Sequence variants of a helical minibinder against a Bacteroidota cytoplasmic protein

The target is a cytoplasmic protein from Bacteroidota, or possibly one domain of it: MNEILKEIITTPMPYGKYRETMIADLPLYYLEWFSSQGFPKGKLGMLLSTTFEIKTNGLQEIIDKLKTL

The starting design is an 84-residue minibinder: NIYRPIARFILGALREVVRGEGLDRRRMRAIYEAAKIILRKVRRAERAQVGPPKGEEEREIRRDRKRLRMVLFIFLELYEMFLA

The site combines the target's N-terminal residues with a mostly helical stretch from Thr50 to Leu69. Helix 1 of the starting binder lies against target Asn57, Leu59, Glu61, Ile62 and Lys65. Helix 3 runs from target Thr50 and Glu53, past the N-terminal segment, to Leu66 and Leu69.

All structures here are computed, and each change is judged by how a prediction rates the interface, with nothing measured. Every trial is made from, and compared with, the best design so far, called the parent sequence.

Trial 1 makes the replacement E77F in helix 3, where binder Glu77 hydrogen bonds to the backbone of target Asn2 and rests against Asn2 and Leu5. The change is predicted to be severely damaging, and the binder can no longer be placed reliably. A phenyl ring cannot accept a conventional hydrogen bond, which probably leaves the target's exposed backbone without a partner.

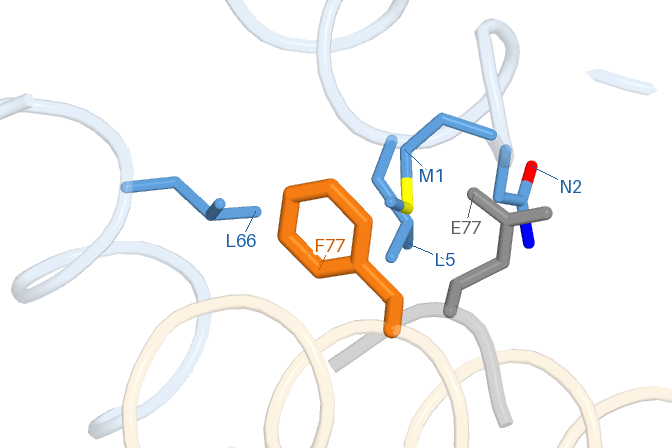
E77F near target Met1, Asn2, Leu5 and Leu66, with the old side chain gray, the new one orange and target residues blue. The close-ups each come from a single predicted structure, whose polar contacts are dashed; a bond that most other predictions lack is treated as absent in the text.

Trial 2 tests V18K in helix 1. Binder Val18 sits against target Glu61, Ile62 and Lys65, and its backbone hydrogen bonds to Lys65. Lysine is expected to reduce affinity sharply. The model settles on no dependable arrangement, perhaps because a long, positively charged side chain is poorly suited to nonpolar Ile62 and the like charge of Lys65.

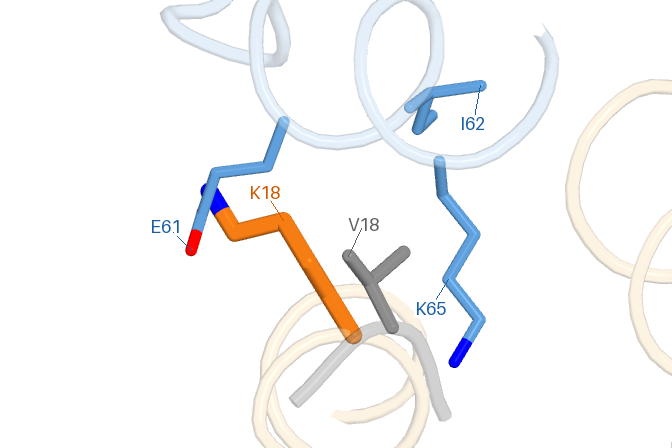
V18K laid onto the parent sequence's pose, beside target Glu61, Ile62 and Lys65.

In trial 3, F82Y adds a hydroxyl to a binder ring near the end of helix 3 that contacts target Lys65 and Leu69. This is predicted to destabilize the complex. The resulting pose is too uncertain to give contacts, though a polar group could be costly beside a leucine and the hydrocarbon part of a lysine.

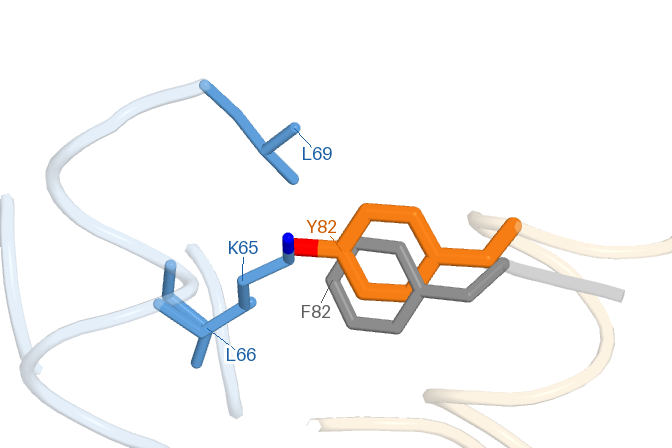
F82Y with target Lys65, Leu66 and Leu69.

Trial 4 combines L11W and V18Y in helix 1. Binder Leu11 touches target Asn57 and Leu59, while Val18 meets Glu61, Ile62 and Lys65. A large loss of affinity is expected, and no trustworthy binding mode emerges. The bulky rings may hold the helix away from the target, but their separate effects are unknown.

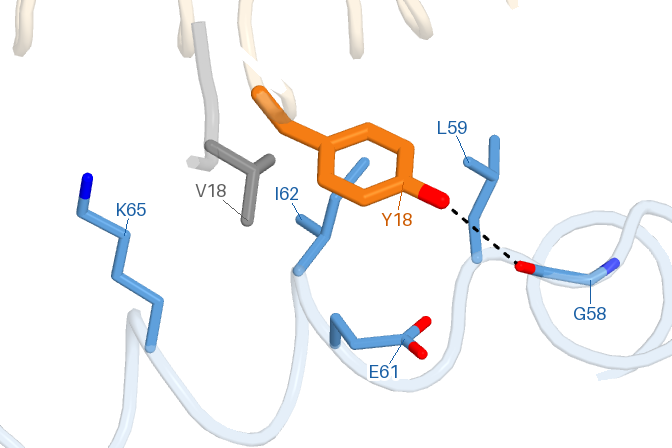
V18Y among target Gly58, Leu59, Glu61, Ile62 and Lys65.

Trial 5 pairs R67T with M70I in helix 3. Binder Arg67 forms a salt bridge with target Glu53 and a hydrogen bond with Asn57, and Met70 lies on target Thr50 and Glu53. The pair is predicted to be advantageous, and both replacements enter the parent sequence.

Thr67 now touches and hydrogen bonds to Glu53, while Ile70 keeps the methionine's partners and adds target Ser49. Further along, binder Ile74 meets target Thr50 and binder Leu78 meets target Leu5, and the hydrogen bond from binder Glu77 moves from the backbone of Asn2 to that of Leu5. Shorter side chains may let the whole helix seat more closely, although neither replacement can be credited alone.

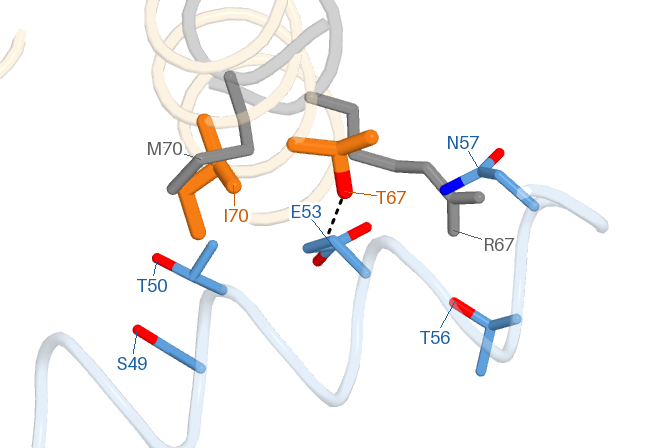
M70I and R67T beside target Ser49, Thr50, Glu53, Thr56 and Asn57.

Trial 6 introduces R19V in helix 1, where binder Arg19 lies against target Glu61 and forms a salt bridge with it. The replacement is expected to reduce affinity. Val19 makes no consistent contact with the target, presumably because it has neither the reach nor the charge to engage the glutamate.

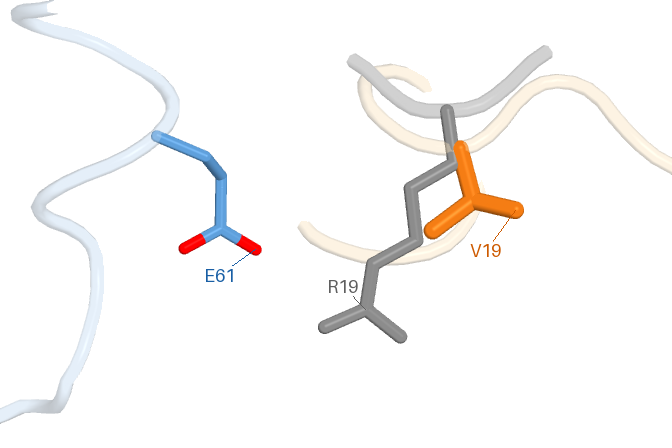
R19V and target Glu61.

Trial 7 makes R15H together with F82Y. Binder Arg15 hydrogen bonds to the backbone of target Asn57 and leans on Leu59, and Phe82 contacts target Lys65 and Leu69. The combination is predicted to be damaging. His15 retains only Leu59 and Tyr82 only Leu69. Binder Leu14 gains contact with Leu59, but the salt bridge from binder Arg19 disappears. Histidine may be too short to reach the Asn57 backbone, though F82Y, already unfavorable alone, could account for part or all of the loss.

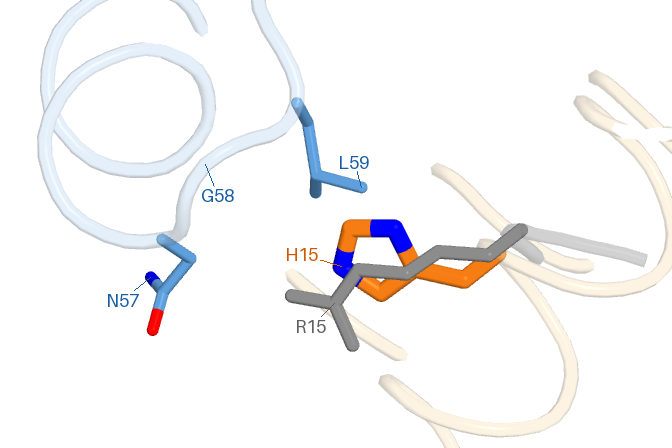
R15H near target Asn57, Gly58 and Leu59.

In trial 8, R19I places a branched hydrocarbon where the binder's arginine pairs with target Glu61. It is predicted to destabilize the complex. Like valine, isoleucine finds no lasting partner on the target, which suggests that extra nonpolar bulk of this kind cannot stand in for the charge pair.

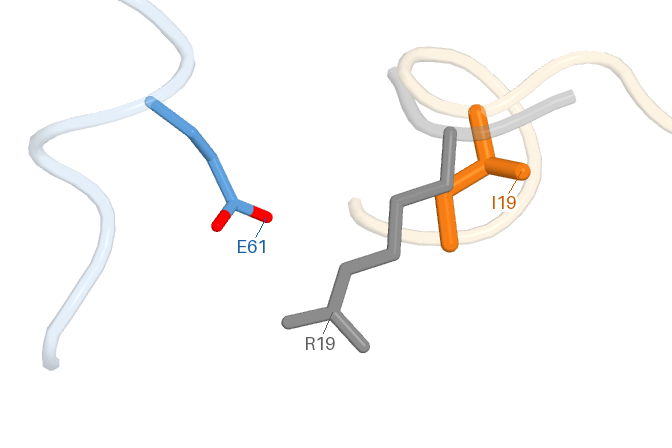
R19I and target Glu61.

Trial 9 tests L11F at a binder leucine that, in the current parent sequence, touches target Asn57. Phenylalanine is expected to reduce affinity. Its ring reaches both Asn57 and Leu59, while binder Glu77, on helix 3, loses its hydrogen bond to the backbone of target Leu5. The larger residue may shift the binder enough to trade a distant polar interaction for a local contact.

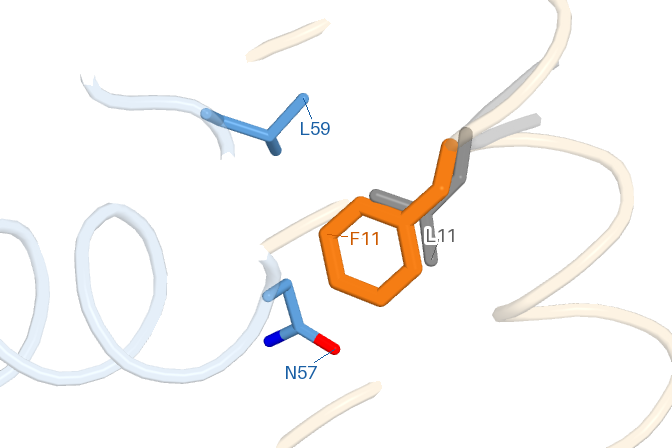
L11F beside target Asn57 and Leu59.

Trial 10 makes F73Y in helix 3, where binder Phe73 rests on target Ile4. This replacement is predicted to stabilize the complex and is carried forward. Tyr73 keeps Ile4 and also reaches target Met1. The end of the target chain is probably exposed enough to accommodate a hydroxyl, so the longer side chain can add contact at little cost.

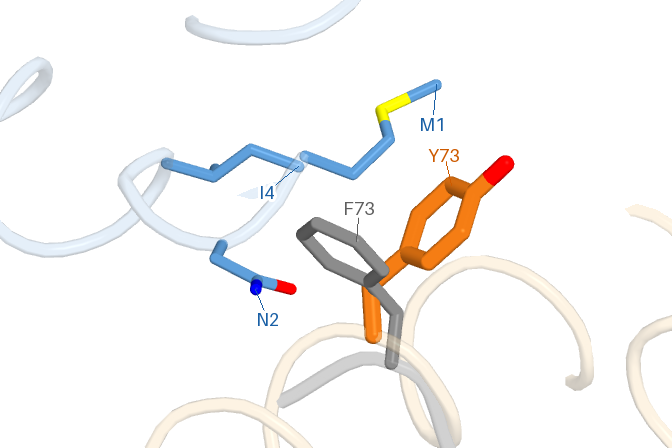
F73Y with target Met1, Asn2 and Ile4.

Trial 11 introduces E77H. Binder Glu77 now nestles against target Asn2, Glu3, Ile4 and Leu5, with hydrogen bonds to the backbone of Ile4 and Leu5. Histidine is expected to reduce affinity greatly, and the binder's position becomes uncertain. Backbone NH groups at the start of a helix lack partners within that helix and favor a negatively charged acceptor, a role that histidine probably fills poorly.

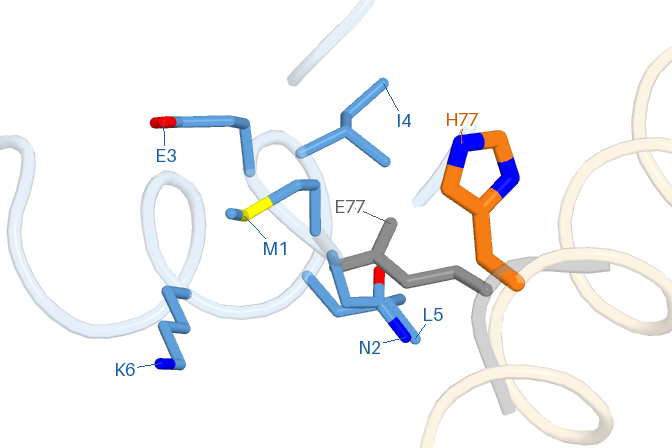
E77H beside the target segment from Met1 to Lys6.

In trial 12, L14I changes the branching of a binder residue in helix 1 that contacts target Leu59 and Ile62. It is predicted to be highly advantageous and joins the parent sequence. In this model Ile14 touches only Leu59, so the contacts do not explain the gain. A subtle improvement in shape or in packing within the binder is possible.

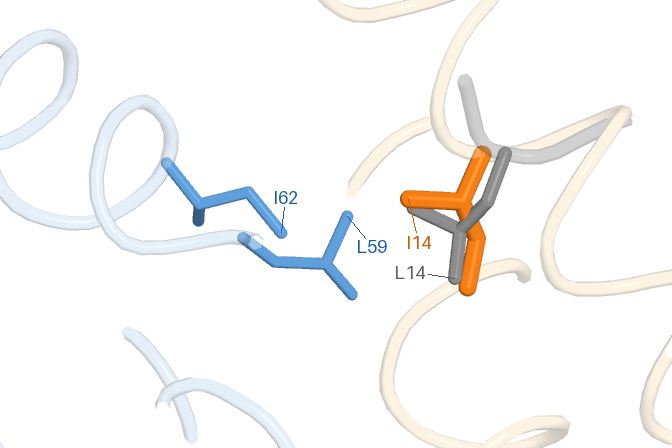
L14I with target Leu59 and Ile62.

Trial 13 combines L11H and F82D. Binder Leu11 lies against target Asn57, and Phe82 against target Lys65 and Leu69. Together the replacements are predicted to destabilize the complex severely, leaving no reliable pose. Both exchange a hydrophobic side chain for a more polar one, which likely sacrifices nonpolar packing, but the trial cannot show which matters more.

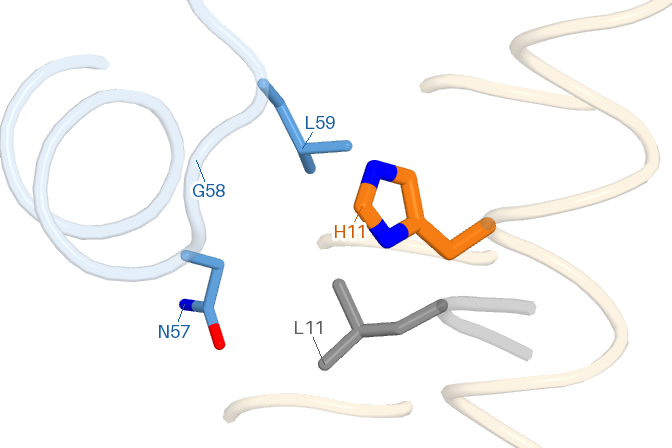
L11H near target Asn57, Gly58 and Leu59.

Trial 14 pairs V18L with E21R. Binder Val18 contacts target Glu61 and Ile62, whereas Glu21, in a binder loop, has no regular target partner. The pair is predicted to be tolerated, with essentially no change, and the parent sequence stays as it is. Leu18 touches Ile62 and Lys65, and Arg21 remains unengaged. Binder Arg19 loses its packing and salt bridge with Glu61, and binder Tyr73 loses target Met1. Position 18 seems able to hold a slightly larger aliphatic residue, at least in this pairing.

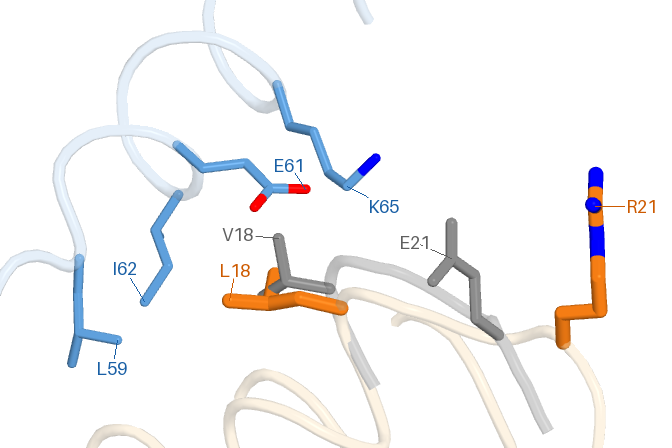
V18L and E21R with target Leu59, Glu61, Ile62 and Lys65.

Trial 15 tests E77Y, replacing the binder glutamate that lies along target Asn2 to Leu5 and hydrogen bonds to the backbone there. Tyrosine is predicted to be very damaging. It touches Asn2 and Leu5 without making those hydrogen bonds. Binder Arg19, Ile74 and Met81 also lose their packing against target Glu61, Thr50 and Leu66, respectively. The ring appears to be a poor substitute for the carboxylate and to disturb the wider fit.

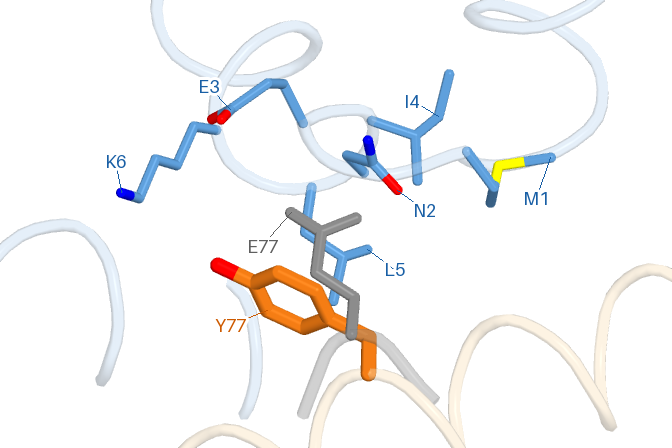
E77Y alongside target Met1 through Lys6.

In trial 16, V71L lengthens a binder residue in helix 3 that has no persistent contact with the target. The change is expected to enhance affinity and becomes part of the parent sequence. Leu71 only grazes target Asn57 and Leu59, and binder Arg19 stops packing against Glu61 while keeping its salt bridge. These contacts explain little. Leucine favors helices more than valine does, so it may help by steadying the binder.

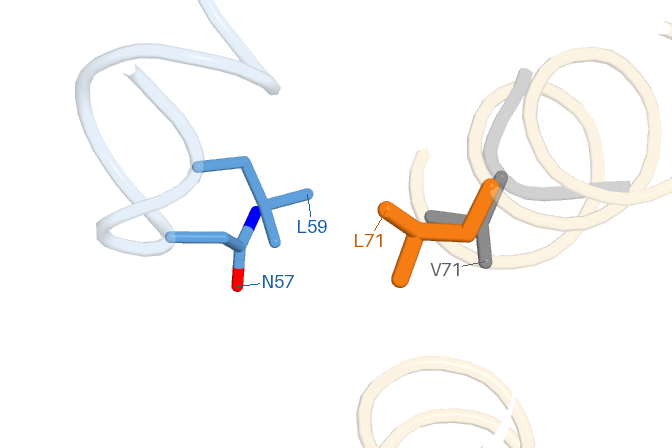
V71L near target Asn57 and Leu59.

Trial 17 makes T67Q and E77R. Binder Thr67 touches and hydrogen bonds to target Glu53, while Glu77 contacts target Asn2 to Leu5 and bonds to the backbone of Ile4 and Leu5. A steep reduction in affinity is expected. Gln67 preserves the interactions with Glu53, but Arg77 merely rests on Ile4 and Leu5. The backbone hydrogen bond from binder Val18 to target Lys65 is lost, as is contact between binder Ile74 and target Leu5. Charge reversal at position 77 is a likely contributor.

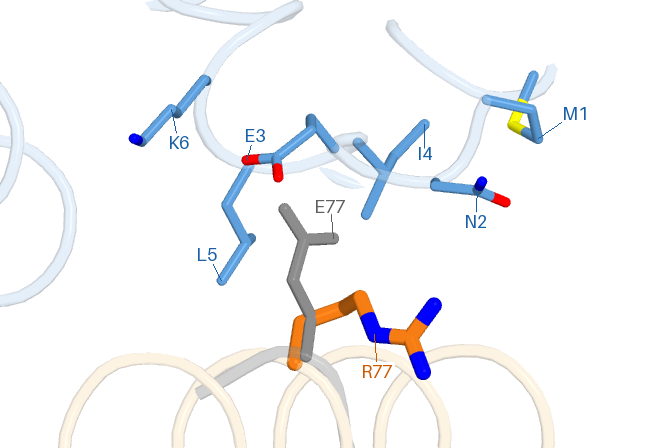
E77R, from the variant that also carries T67Q, with target Met1 through Lys6.

Trial 18 applies E77R alone, replacing the same binder glutamate at the backbone of target Ile4 and Leu5. It is predicted to be damaging. Arg77 touches only Leu5, and binder Ile74 again loses that residue. Arginine donates hydrogen bonds where the target backbone probably needs an acceptor. The loss is smaller than in trial 17, suggesting that Gln67 adds a penalty in that combination despite keeping its contacts.

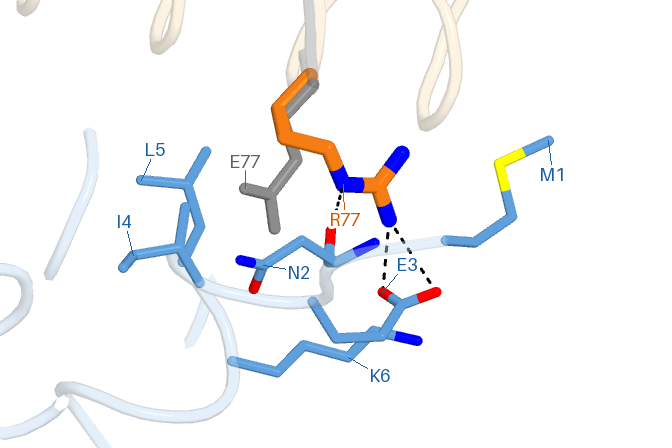
E77R as a single replacement, with target Met1 through Lys6.

The best design overall is that of trial 16, which carries L14I, R67T, M70I, V71L and F73Y. Its interface is modelled with confidence, and it is predicted to be far better than the starting design.

Its sequence is: NIYRPIARFILGAIREVVRGEGLDRRRMRAIYEAAKIILRKVRRAERAQVGPPKGEEEREIRRDRKTLRILLYIFLELYEMFLA

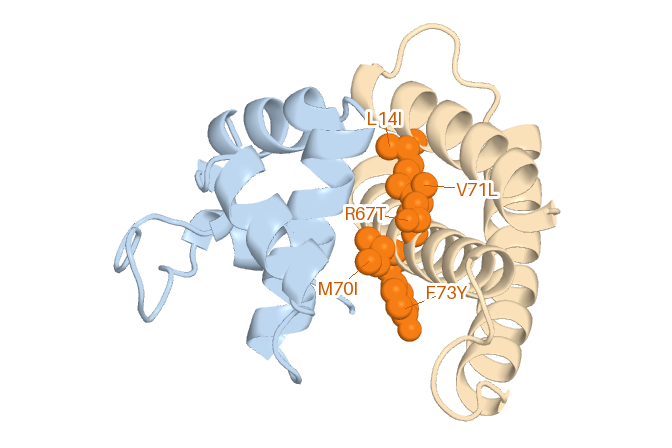
The whole final complex, with the target pale blue, the binder pale orange and side chains that differ from the start as orange spheres.

The predictions most consistently favor glutamate at binder position 77, where it accepts hydrogen bonds from the backbone of target Ile4 and Leu5. Elsewhere on helix 3 they favor the compact pair Thr67 and Ile70 against target Ser49, Thr50 and Glu53, leucine at 71, and tyrosine at 73 toward target Met1. Phenylalanine is preferred to tyrosine at 82, beside target Lys65 and Leu69. Binder Ile74, Leu78 and Met81 supply hydrophobic contact around target Leu5, Ile54, Ile62 and Leu66, although no trial varies them.

On helix 1, the predictions favor modest aliphatic side chains, namely Leu11, Ile14 and Val18, over the patch around target Leu59 and Ile62. They also favor keeping Arg19 for its salt bridge to target Glu61 and, less certainly, Arg15 for its hydrogen bond to the backbone of target Asn57. They argue against aromatic or basic residues at 77, valine or isoleucine at 19, lysine at 18 and phenylalanine at 11. Evidence from paired replacements also cautions against tryptophan or histidine at 11, tyrosine at 18, glutamine at 67 and aspartate at 82.